Designing a nanobody against acetylornithine aminotransferase

The starting design is a 118-residue nanobody that sits against strands and nearby loops of acetylornithine aminotransferase from the Pseudomonas syringae group. Binding has not been measured, and every structure and outcome here is a computed prediction.

Target sequence: MACRVGCTVIDIIEQQALVENAALQGRQLLAGLRNALGAHPNVLDVRGQGLMIGIELRQAIPELTRIAAEDHGLLINVTRGKIIRLLPPLVLDAAEVAQIVQGLAATLDSACDRSFVRSA

Starting design: QVQLQESGGGLVQAGGSLRLSCAASGSISSIIEAGWYRQAPGKEREFVAAIDDLGFTDYADSVKGRFTISRDNAKNTVYLQMNSLKPEDTAVYYCAVALDMFTAFSYWGQGTQVTVSS

Structure prediction before any mutation:
């Protein structure tokens, strides 16, 4: 099995399957985040393209990256405290999508609860 | 290597408008975020505006409603439309870009002077 044409076709099939999974899981992730966060008082917008997801906050939360990582096991980037960007792995299944949605919702609830109920 | 070249600065009367451009060249695979900063003499460099690859924009409070950031990905160019200019907007304006999501702005232009006279 040393046919260069055959190897090229196999590579193309594998690339298309990765692209199709990213598109499917990206749509599910975006829909889940919009459903879980769309009514959240500090969430202005949720946008996505494939697995590239961004969430715009009304009020900046400076500690959000730390809270996400330490308390909920999520890696996120939060630009100037206001724009959350997710970098999900290229290979993602439906259970992992659900975990990301739940974890991010919990992250925001934790951060808002601390802000609202924090004593001096 | 990425190189940034600002243009469009100059002298303008208060209330006037200018449009700054920032052309990016070199080994560019993707610009994740682009922004504008400014520095007046004797002051710290301050954030003005930014736009990312999903179209989210952010503005300093002092320029909201007067300045608009935009980008043309086909030309690898970022723009700052500055309207209703005030003498307080006088500064050297710097373009900056980030090429990945976890890196702060890593590439900076040399700056273009904007001077707003009263």
């Amino acid at each position: 099995m040393a046919c260069r044409v055959g190897c090229t076709v196999i590579d193309i099939i594998e690339q298309q399957a990765l692209v199709e999974n990213a598109a499917l899981q990206g749509r599910q992730l975006l829909a889940g985040l919009r459903n879980a966060l769309g009514a959240h008082p500090n969430v202005l917008d949720v946008r996505g393209q494939g697995l590239m997801i961004g969430i715009e906050l009304r009020q900046a939360i400076p500690e959000l990256t730390r809270i996400a990582a330490e308390d909920h096991g999520l890696l996120i980037n939060v630009t100037r405290g206001k724009i959350i960007r997710l970098l999900p792995p290229l290979v993602l299944d439906a259970a992992e999508v659900a975990q990301i949605v739940q974890g991010l919702a919990a992250t925001l609830d934790s951060a808002c609860d601390r802000s609202f109920v924090r004593s001096a | 290597q990425v190189q940034l070249q600002e243009s469009g600065g100059g002298l303008v009367q208060a209330g006037g408008s200018l449009r700054l451009s920032c052309a990016a060249s070199g080994s560019i695979s993707s610009i994740i975020e682009a922004g504008w900063y400014r520095q007046a003499p004797g002051k710290e460099r301050e954030f003005v505006a930014a736009i990312d690859d999903l179209g989210f924009t952010d503005y300093a409070d002092s320029v909201k409603g007067r300045f608009t950031i935009s980008r043309d990905n086909a030309k690898n160019t970022v723009y700052l439309q500055m309207n209703s200019l005030k003498p307080e907007d006088t500064a050297v304006y710097y373009c900056a870009v980030a090429l990945d999501m976890f890196t702060a702005f890593s590439y900076w232009g040399q700056g273009t002077q904007v001077t707003v006279s009263s």

Numbering is sequential along each chain and follows no antibody scheme. The binder's CDR2 makes most of the contact. Its Leu54 and Phe56 lie on the target strands, its Asp52 and Asp53 pair with target Arg85, and its Asp58 pairs with target Arg80 and Lys82. Glu33 in CDR1 also reaches target Arg80, while Met101 and Phe102 in CDR3 meet target Asn77 and Leu87. Each design below alters the best design so far, and replacements are carried forward only where stated.

We begin with L54D+F56Y. Binder Leu54 rests on target Gly48, Met52, Ile53 and Arg85, with a backbone hydrogen bond to Arg47, and binder Phe56 covers target Asp45, Arg47, Gly54, Glu56 and Ile83. The predicted hold on the target is far looser than the starting design's. No reliable pose emerges. Burying a carboxylate in place of leucine is probably costly, though the tyrosine's effect cannot be separated out.

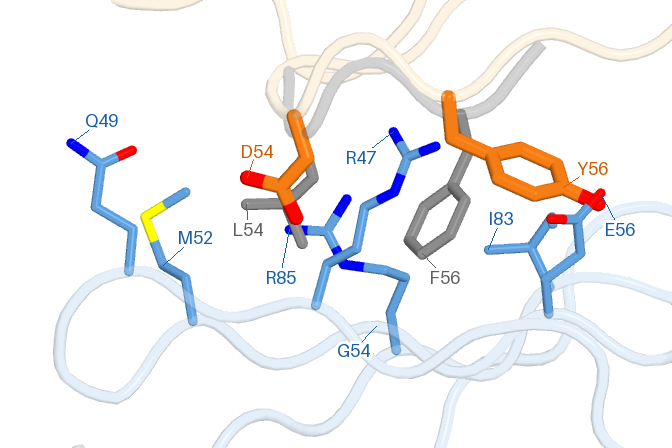
L54D+F56Y is laid onto the earlier pose, with old side chains gray, new ones orange, and target Arg47, Met52, Glu56 and Arg85 blue. The close-ups each come from a single predicted structure, whose polar contacts are dashed; the text follows the consensus of the predictions, so the two can differ.

In T57R+F102E, the outgoing Thr57 of CDR2 grazes target Glu56, and Phe102 of CDR3 lies against target Asn77 and Leu87. The pair is expected to strengthen the complex, and both replacements are kept. Arg57 still only grazes target Glu56, and Glu102 just brushes target Asn77. These contacts do not explain the gain, although an acid may suit this arginine-rich site.

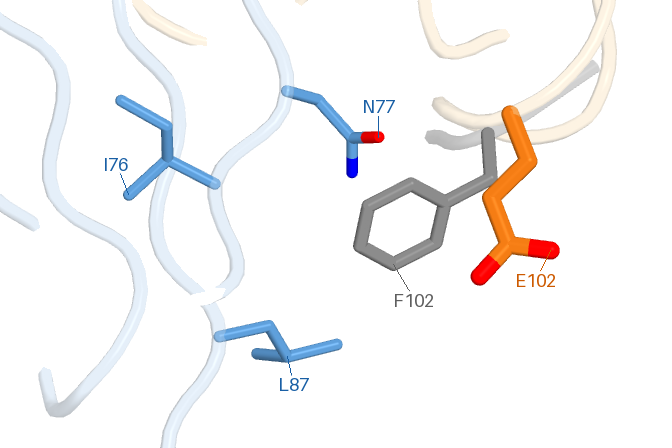
F102E is shown with target Ile76, Asn77 and Leu87.

E33G+F105W replaces Glu33, which forms a salt bridge with target Arg80, and Phe105 in CDR3, which skims the same arginine. In the prediction, this greatly destabilizes the complex relative to the best design so far. Neither new residue keeps a lasting contact. Glycine has no side chain to offer the arginine, so the missing salt bridge is a likely cause.

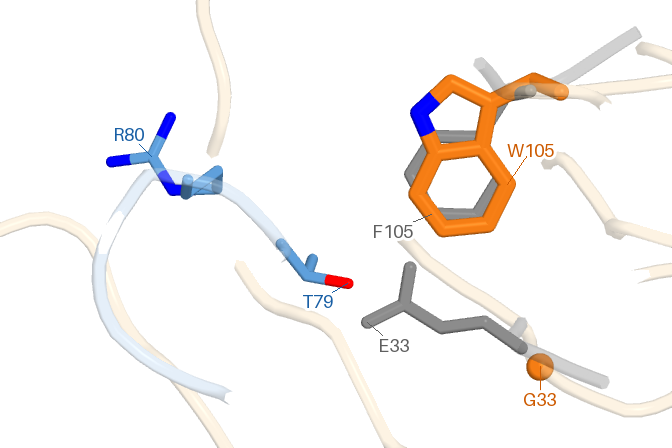
E33G+F105W is shown with target Thr79 and Arg80.

E33L+D58E alters both binder acids around target Arg80, including Asp58, which also pairs with target Lys82. The computed affinity comes out far behind the best design so far. Leu33 leans on target Thr79, while Glu58 lies against target Arg80 and pairs with it but no longer with Lys82. The added packing apparently cannot repay the lost charge pairing.

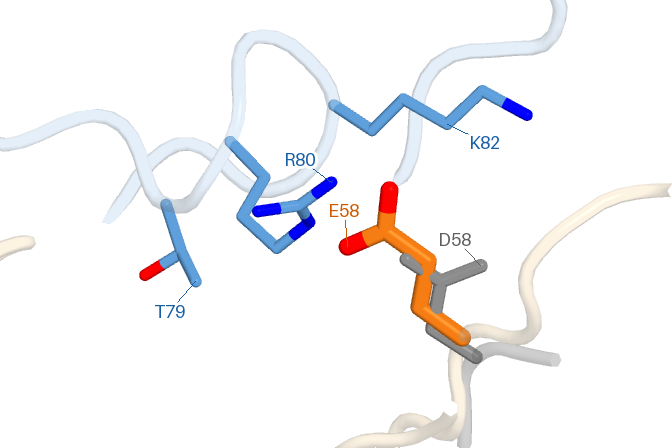
D58E is shown with target Thr79, Arg80 and Lys82.

E33V+G55L changes Glu33, the partner of target Arg80, and Gly55 in CDR2, whose backbone hydrogen-bonds to target Arg47. Set against the best design so far, its modelled binding is far inferior. Leu55 preserves the backbone bond, whereas Val33 has no stable contact. This points toward the lost salt bridge, although leucine may also strain a loop position that held glycine.

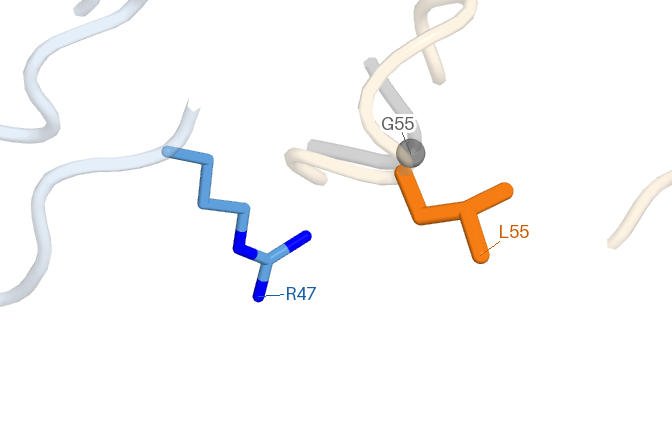
G55L is shown with target Arg47.

Next is D53Q+F105D. Binder Asp53 forms a salt bridge with target Arg85, and binder Phe105 lightly touches target Arg80. The predicted effect is a looser hold. Gln53 only brushes target Gln49 and Met52, and Asp105 finds no steady partner. Target Arg85 now pairs with binder Glu33 and loses its packing with binder Leu54, suggesting that Asp53 helps position this arginine.

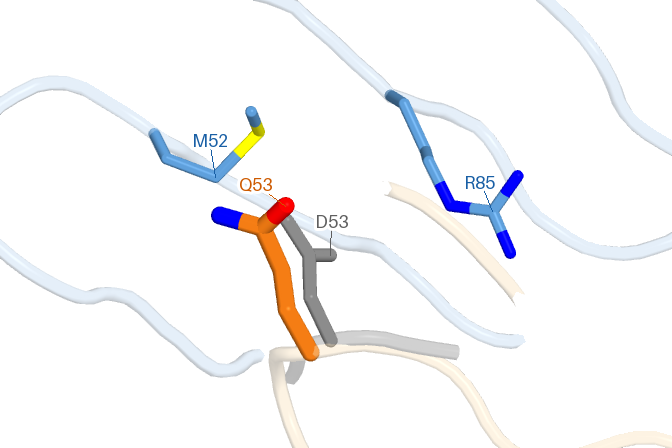
D53Q is shown with target Met52 and Arg85.

E33Y+M101L replaces Glu33, paired with target Arg80, and Met101, which rests on target Asn77, Arg85 and Leu87. This design is expected to weaken the complex. Leu101 packs against target Arg85 and Leu87 and makes a backbone hydrogen bond to Asn77. Tyr33 hydrogen-bonds to target Thr79, and binder Asp58 loses its bridge to target Lys82. A neutral hydrogen bond seems a poor exchange for the salt bridges.

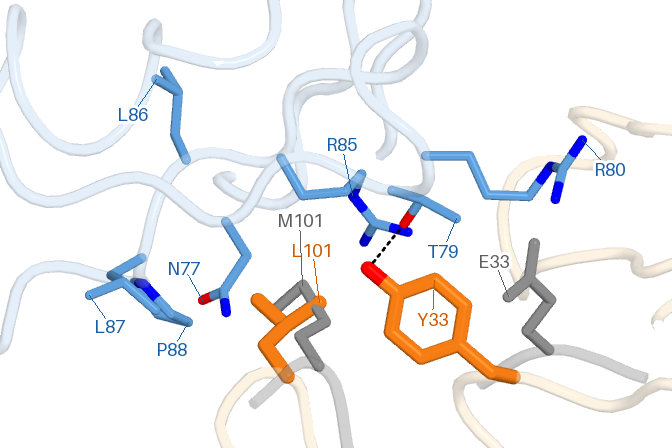
E33Y+M101L is shown with target Asn77, Thr79, Arg80, Arg85 and Leu87.

D53S+F56L removes an acid paired with target Arg85 and a ring spanning target Asp45, Arg47, Gly54, Ile55, Glu56 and Ile83. The computed outcome is a much less stable complex. Ser53 scarcely reaches target Met52, and Leu56 covers only target Arg47 and Gly54. Target Arg85 again trades binder Leu54 for Glu33. Both the lost charge and the smaller footprint probably contribute.

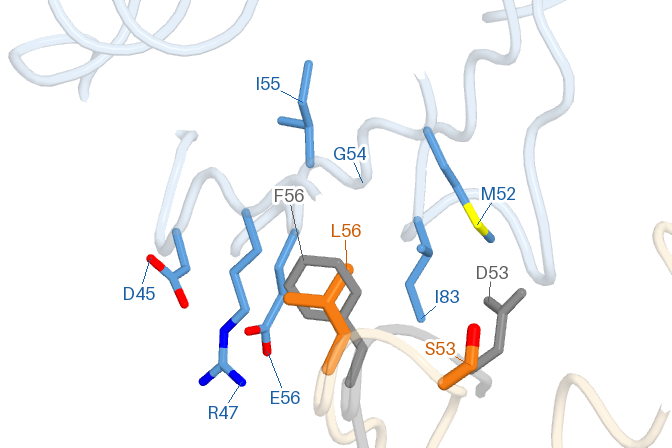
D53S+F56L is shown with target Asp45, Arg47, Met52, Gly54, Glu56 and Ile83.

D53E+D58N lengthens the acid that pairs with target Arg85 and neutralizes the one that pairs with target Arg80 and Lys82. Its predicted affinity falls far behind the best design so far. Glu53 rests on target Met52 and Asn58 on target Arg80, neither forming a salt bridge, and target Arg85 switches partners as before. Pairing from position 53 appears to need aspartate's length as well as its charge.

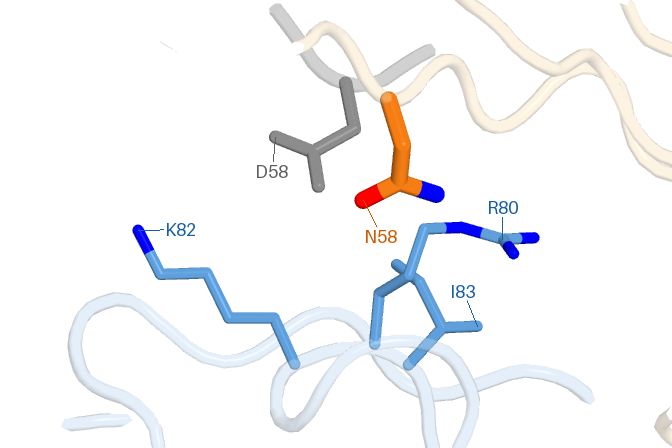
D58N is shown with target Arg80, Lys82 and Ile83.

M101F+A104G lies within CDR3, where Met101 contacts target Asn77, Arg85 and Leu87 and Ala104 has no regular contact. Compared with the best design so far, its modelled binding is superior, and both replacements are carried forward. Phe101 meets the same target residues, and Gly104 stays out of contact. A rigid ring may fill this patch better than a flexible methionine, or glycine may help the loop settle.

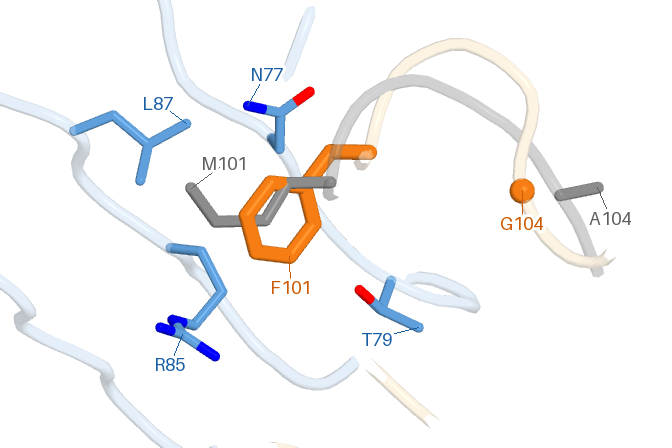
M101F+A104G is shown with target Asn77, Thr79, Arg85 and Leu87.

L54T+Y59Q changes Leu54, now nestled against target Met52, Ile53 and Arg85, and Tyr59, a CDR2 residue with no lasting target contact. The hold on the target is predicted to be far looser. The binder cannot be placed with confidence. Threonine is shorter and more polar than leucine and plausibly leaves this patch poorly filled.

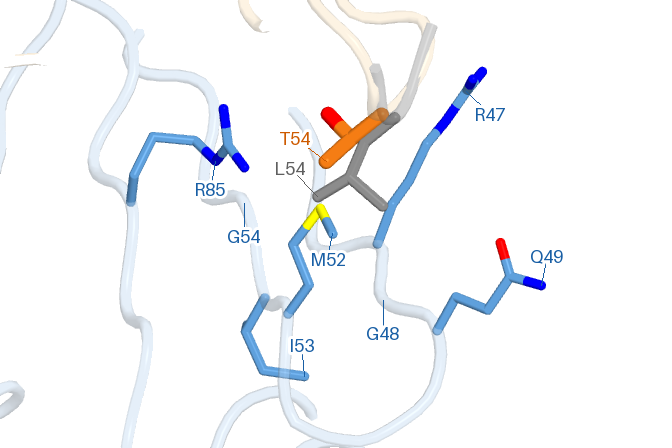
L54T is shown with target Arg47, Met52, Ile53 and Arg85.

In F101Q+F105Y, the outgoing Phe101 sits on target Asn77, Arg85 and Leu87, and Phe105 grazes target Arg80. The complex is expected to be weaker than with the best design so far. Tyr105 grazes the same arginine, but Gln101 gives up target Leu87, and binder Leu54 loses target Ile53 and Arg85. A large nonpolar residue at 101 may help support the neighbouring CDR2 packing.

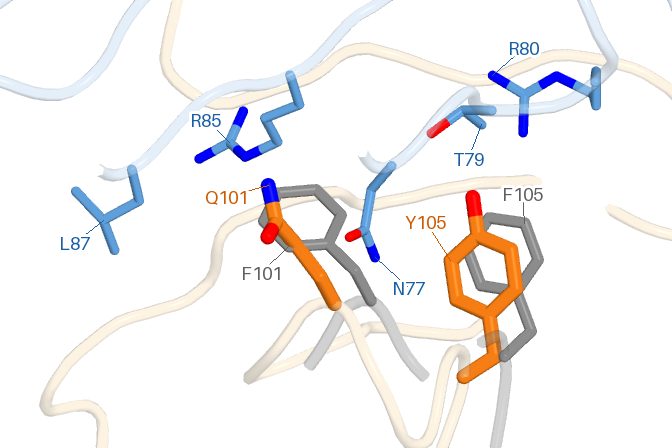
F101Q+F105Y is shown with target Asn77, Arg80, Arg85 and Leu87.

D53W+Y59T replaces Asp53, which now touches target Met52 as well as pairing with Arg85, and the noncontacting Tyr59. It greatly destabilizes the modelled complex. Trp53 lies against both of those target residues, but binder Leu54 loses its packing on target Met52, Ile53 and Arg85. The bulky ring probably makes its contacts at its neighbour's expense, and it cannot form the salt bridge.

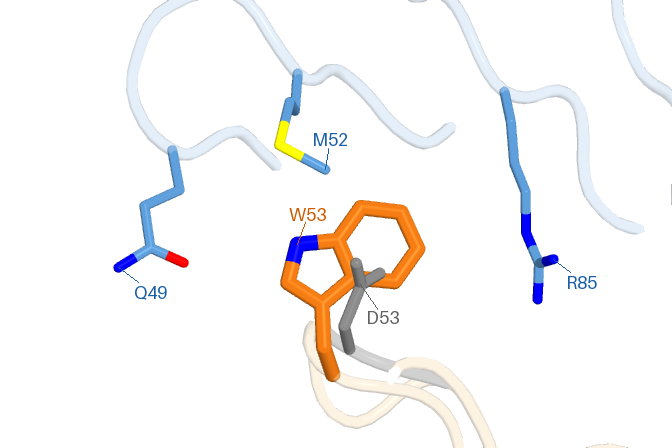
D53W is shown with target Gln49, Met52 and Arg85.

S30G+D53L changes Ser30 in CDR1, which has no steady contact, and the same aspartate beside target Met52 and Arg85. The computed affinity comes out far behind the best design so far. Gly30 finds no partner, and Leu53 retains only target Met52. Target Arg85 again leaves binder Leu54 for Glu33, while binder Phe101 exchanges target Leu87 for Met52. Nonpolar contact at 53 seems unable to stand in for the charge pair.

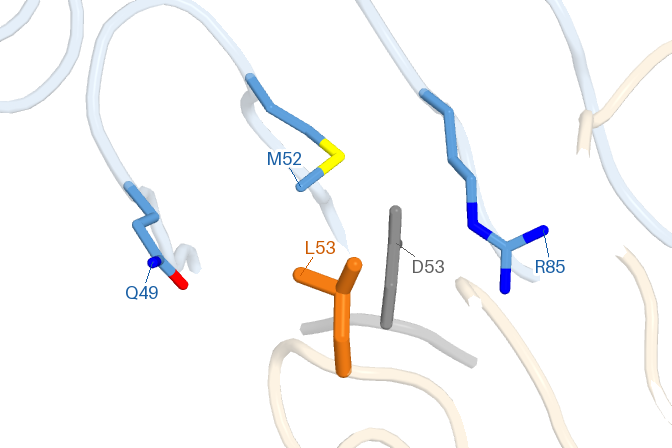
D53L is shown with target Gln49, Met52 and Arg85.

I32V+D58Q shortens Ile32, a CDR1 residue without stable target contact, and replaces the acid bridging target Arg80 and Lys82. Its predicted binding is superior to that of the best design so far, and both replacements are kept. Val32 remains out of contact. Gln58 hydrogen-bonds to target Thr79, including its backbone, and to Arg80, and it lies against Arg80 and Ile83. Binder Leu54 regains target Gly48, and binder Phe101 trades target Leu87 for Thr79.

Glutamine reaches further than asparagine and, unlike glutamate, donates hydrogen bonds, which may let it more than repay the lost salt bridges. However, those earlier replacements came with other changes, and Val32 may contribute here.

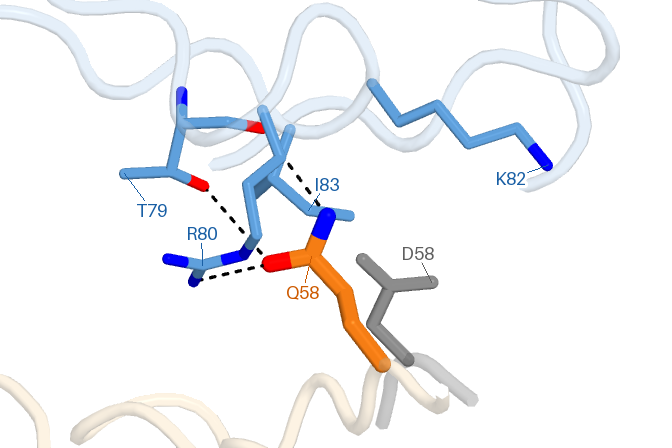
D58Q is shown with target Thr79, Arg80, Lys82 and Ile83.

L54Y+E102M replaces Leu54, seated on target Gly48, Met52, Ile53 and Arg85, and Glu102, which skims target Asn77 and Leu87. The predicted effect is a far looser hold than that of the best design so far. No dependable pose is found. Tyrosine may simply be too large for the space that leucine fills.

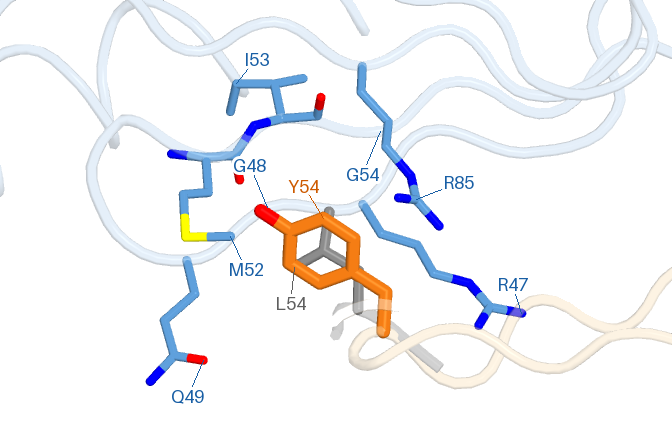
L54Y is shown with target Gly48, Met52, Ile53 and Arg85.

L54S+E102L changes the same closely packed leucine and the same lightly touching glutamate. It is expected to weaken the complex greatly. The binder adopts a different pose, with Ser54 just reaching target Arg27 and the backbone of Leu102 bonding to target Arg47. A small polar residue at 54 probably cannot anchor the original arrangement.

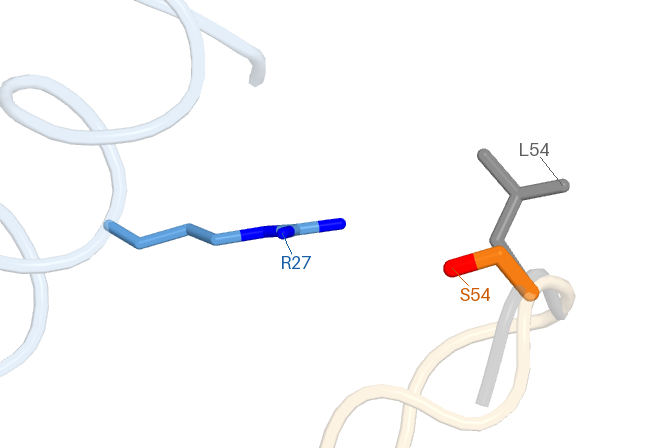
L54S is shown with target Arg27, with the old binder laid onto the new pose.

F56D+F101L replaces Phe56, spread across the target strands from Asp45 and Arg47 to Ile83, and Phe101, which lies on target Asn77, Thr79 and Arg85. The computed complex is greatly destabilized relative to the best design so far, and its pose is uncertain. Aspartate would remove a broad packing surface and put negative charge near target Asp45 and Glu56, although the smaller residue at 101 may also matter.

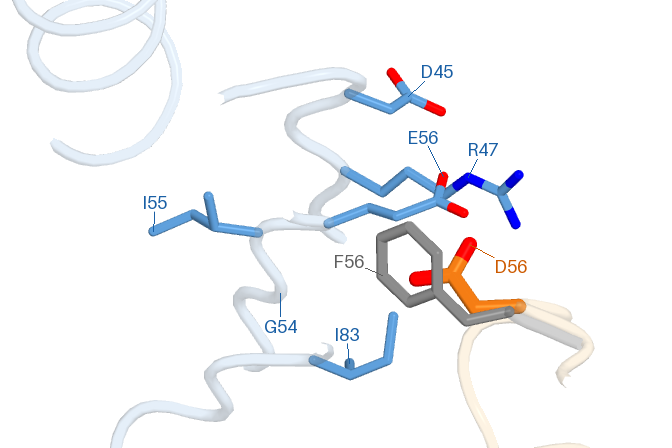
F56D is laid onto the earlier pose, with target Asp45, Arg47, Glu56 and Ile83.

The best design overall carries I32V+T57R+D58Q+M101F+F102E+A104G. It is predicted to bind far better than the starting design, with a confidently modelled interface.

Final design: QVQLQESGGGLVQAGGSLRLSCAASGSISSIVEAGWYRQAPGKEREFVAAIDDLGFRQYADSVKGRFTISRDNAKNTVYLQMNSLKPEDTAVYYCAVALDFETGFSYWGQGTQVTVSS

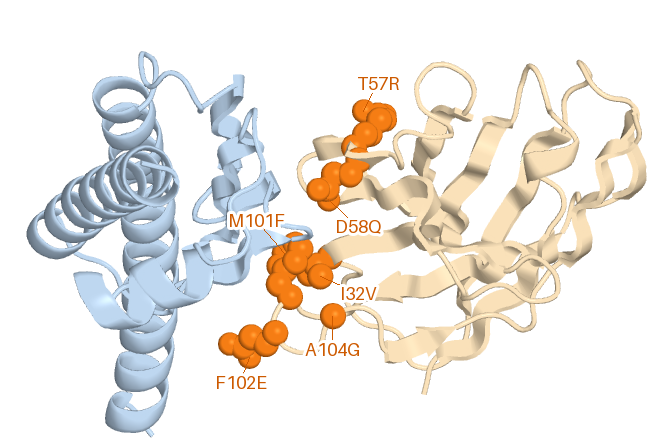
The whole final complex is shown with the target pale blue, the binder pale orange, and side chains that differ from the start as orange spheres.

Against this target, the predictions favor a nonpolar CDR2 core flanked by well-placed acids. Binder Leu54 fits against target Met52, Ile53 and Arg85, binder Phe56 supplies a flat ring across the strands, and the backbone at binder positions 54 and 55 bonds to target Arg47. Binder Glu33 pairs with target Arg80, and binder Asp52 and Asp53 with target Arg85. The favored design also has a long amide at 58 and a large nonpolar side chain at 101, while position 102 needs no ring.

The predictions argue against charged, polar or oversized residues at 54, smaller or acidic ones at 56, a polar one at 101, and giving up Glu33 or Asp53, even for glutamate at 53. Because the replacements all come in pairs, these preferences are inferences, best supported at positions 33, 53 and 54, where several different designs agree.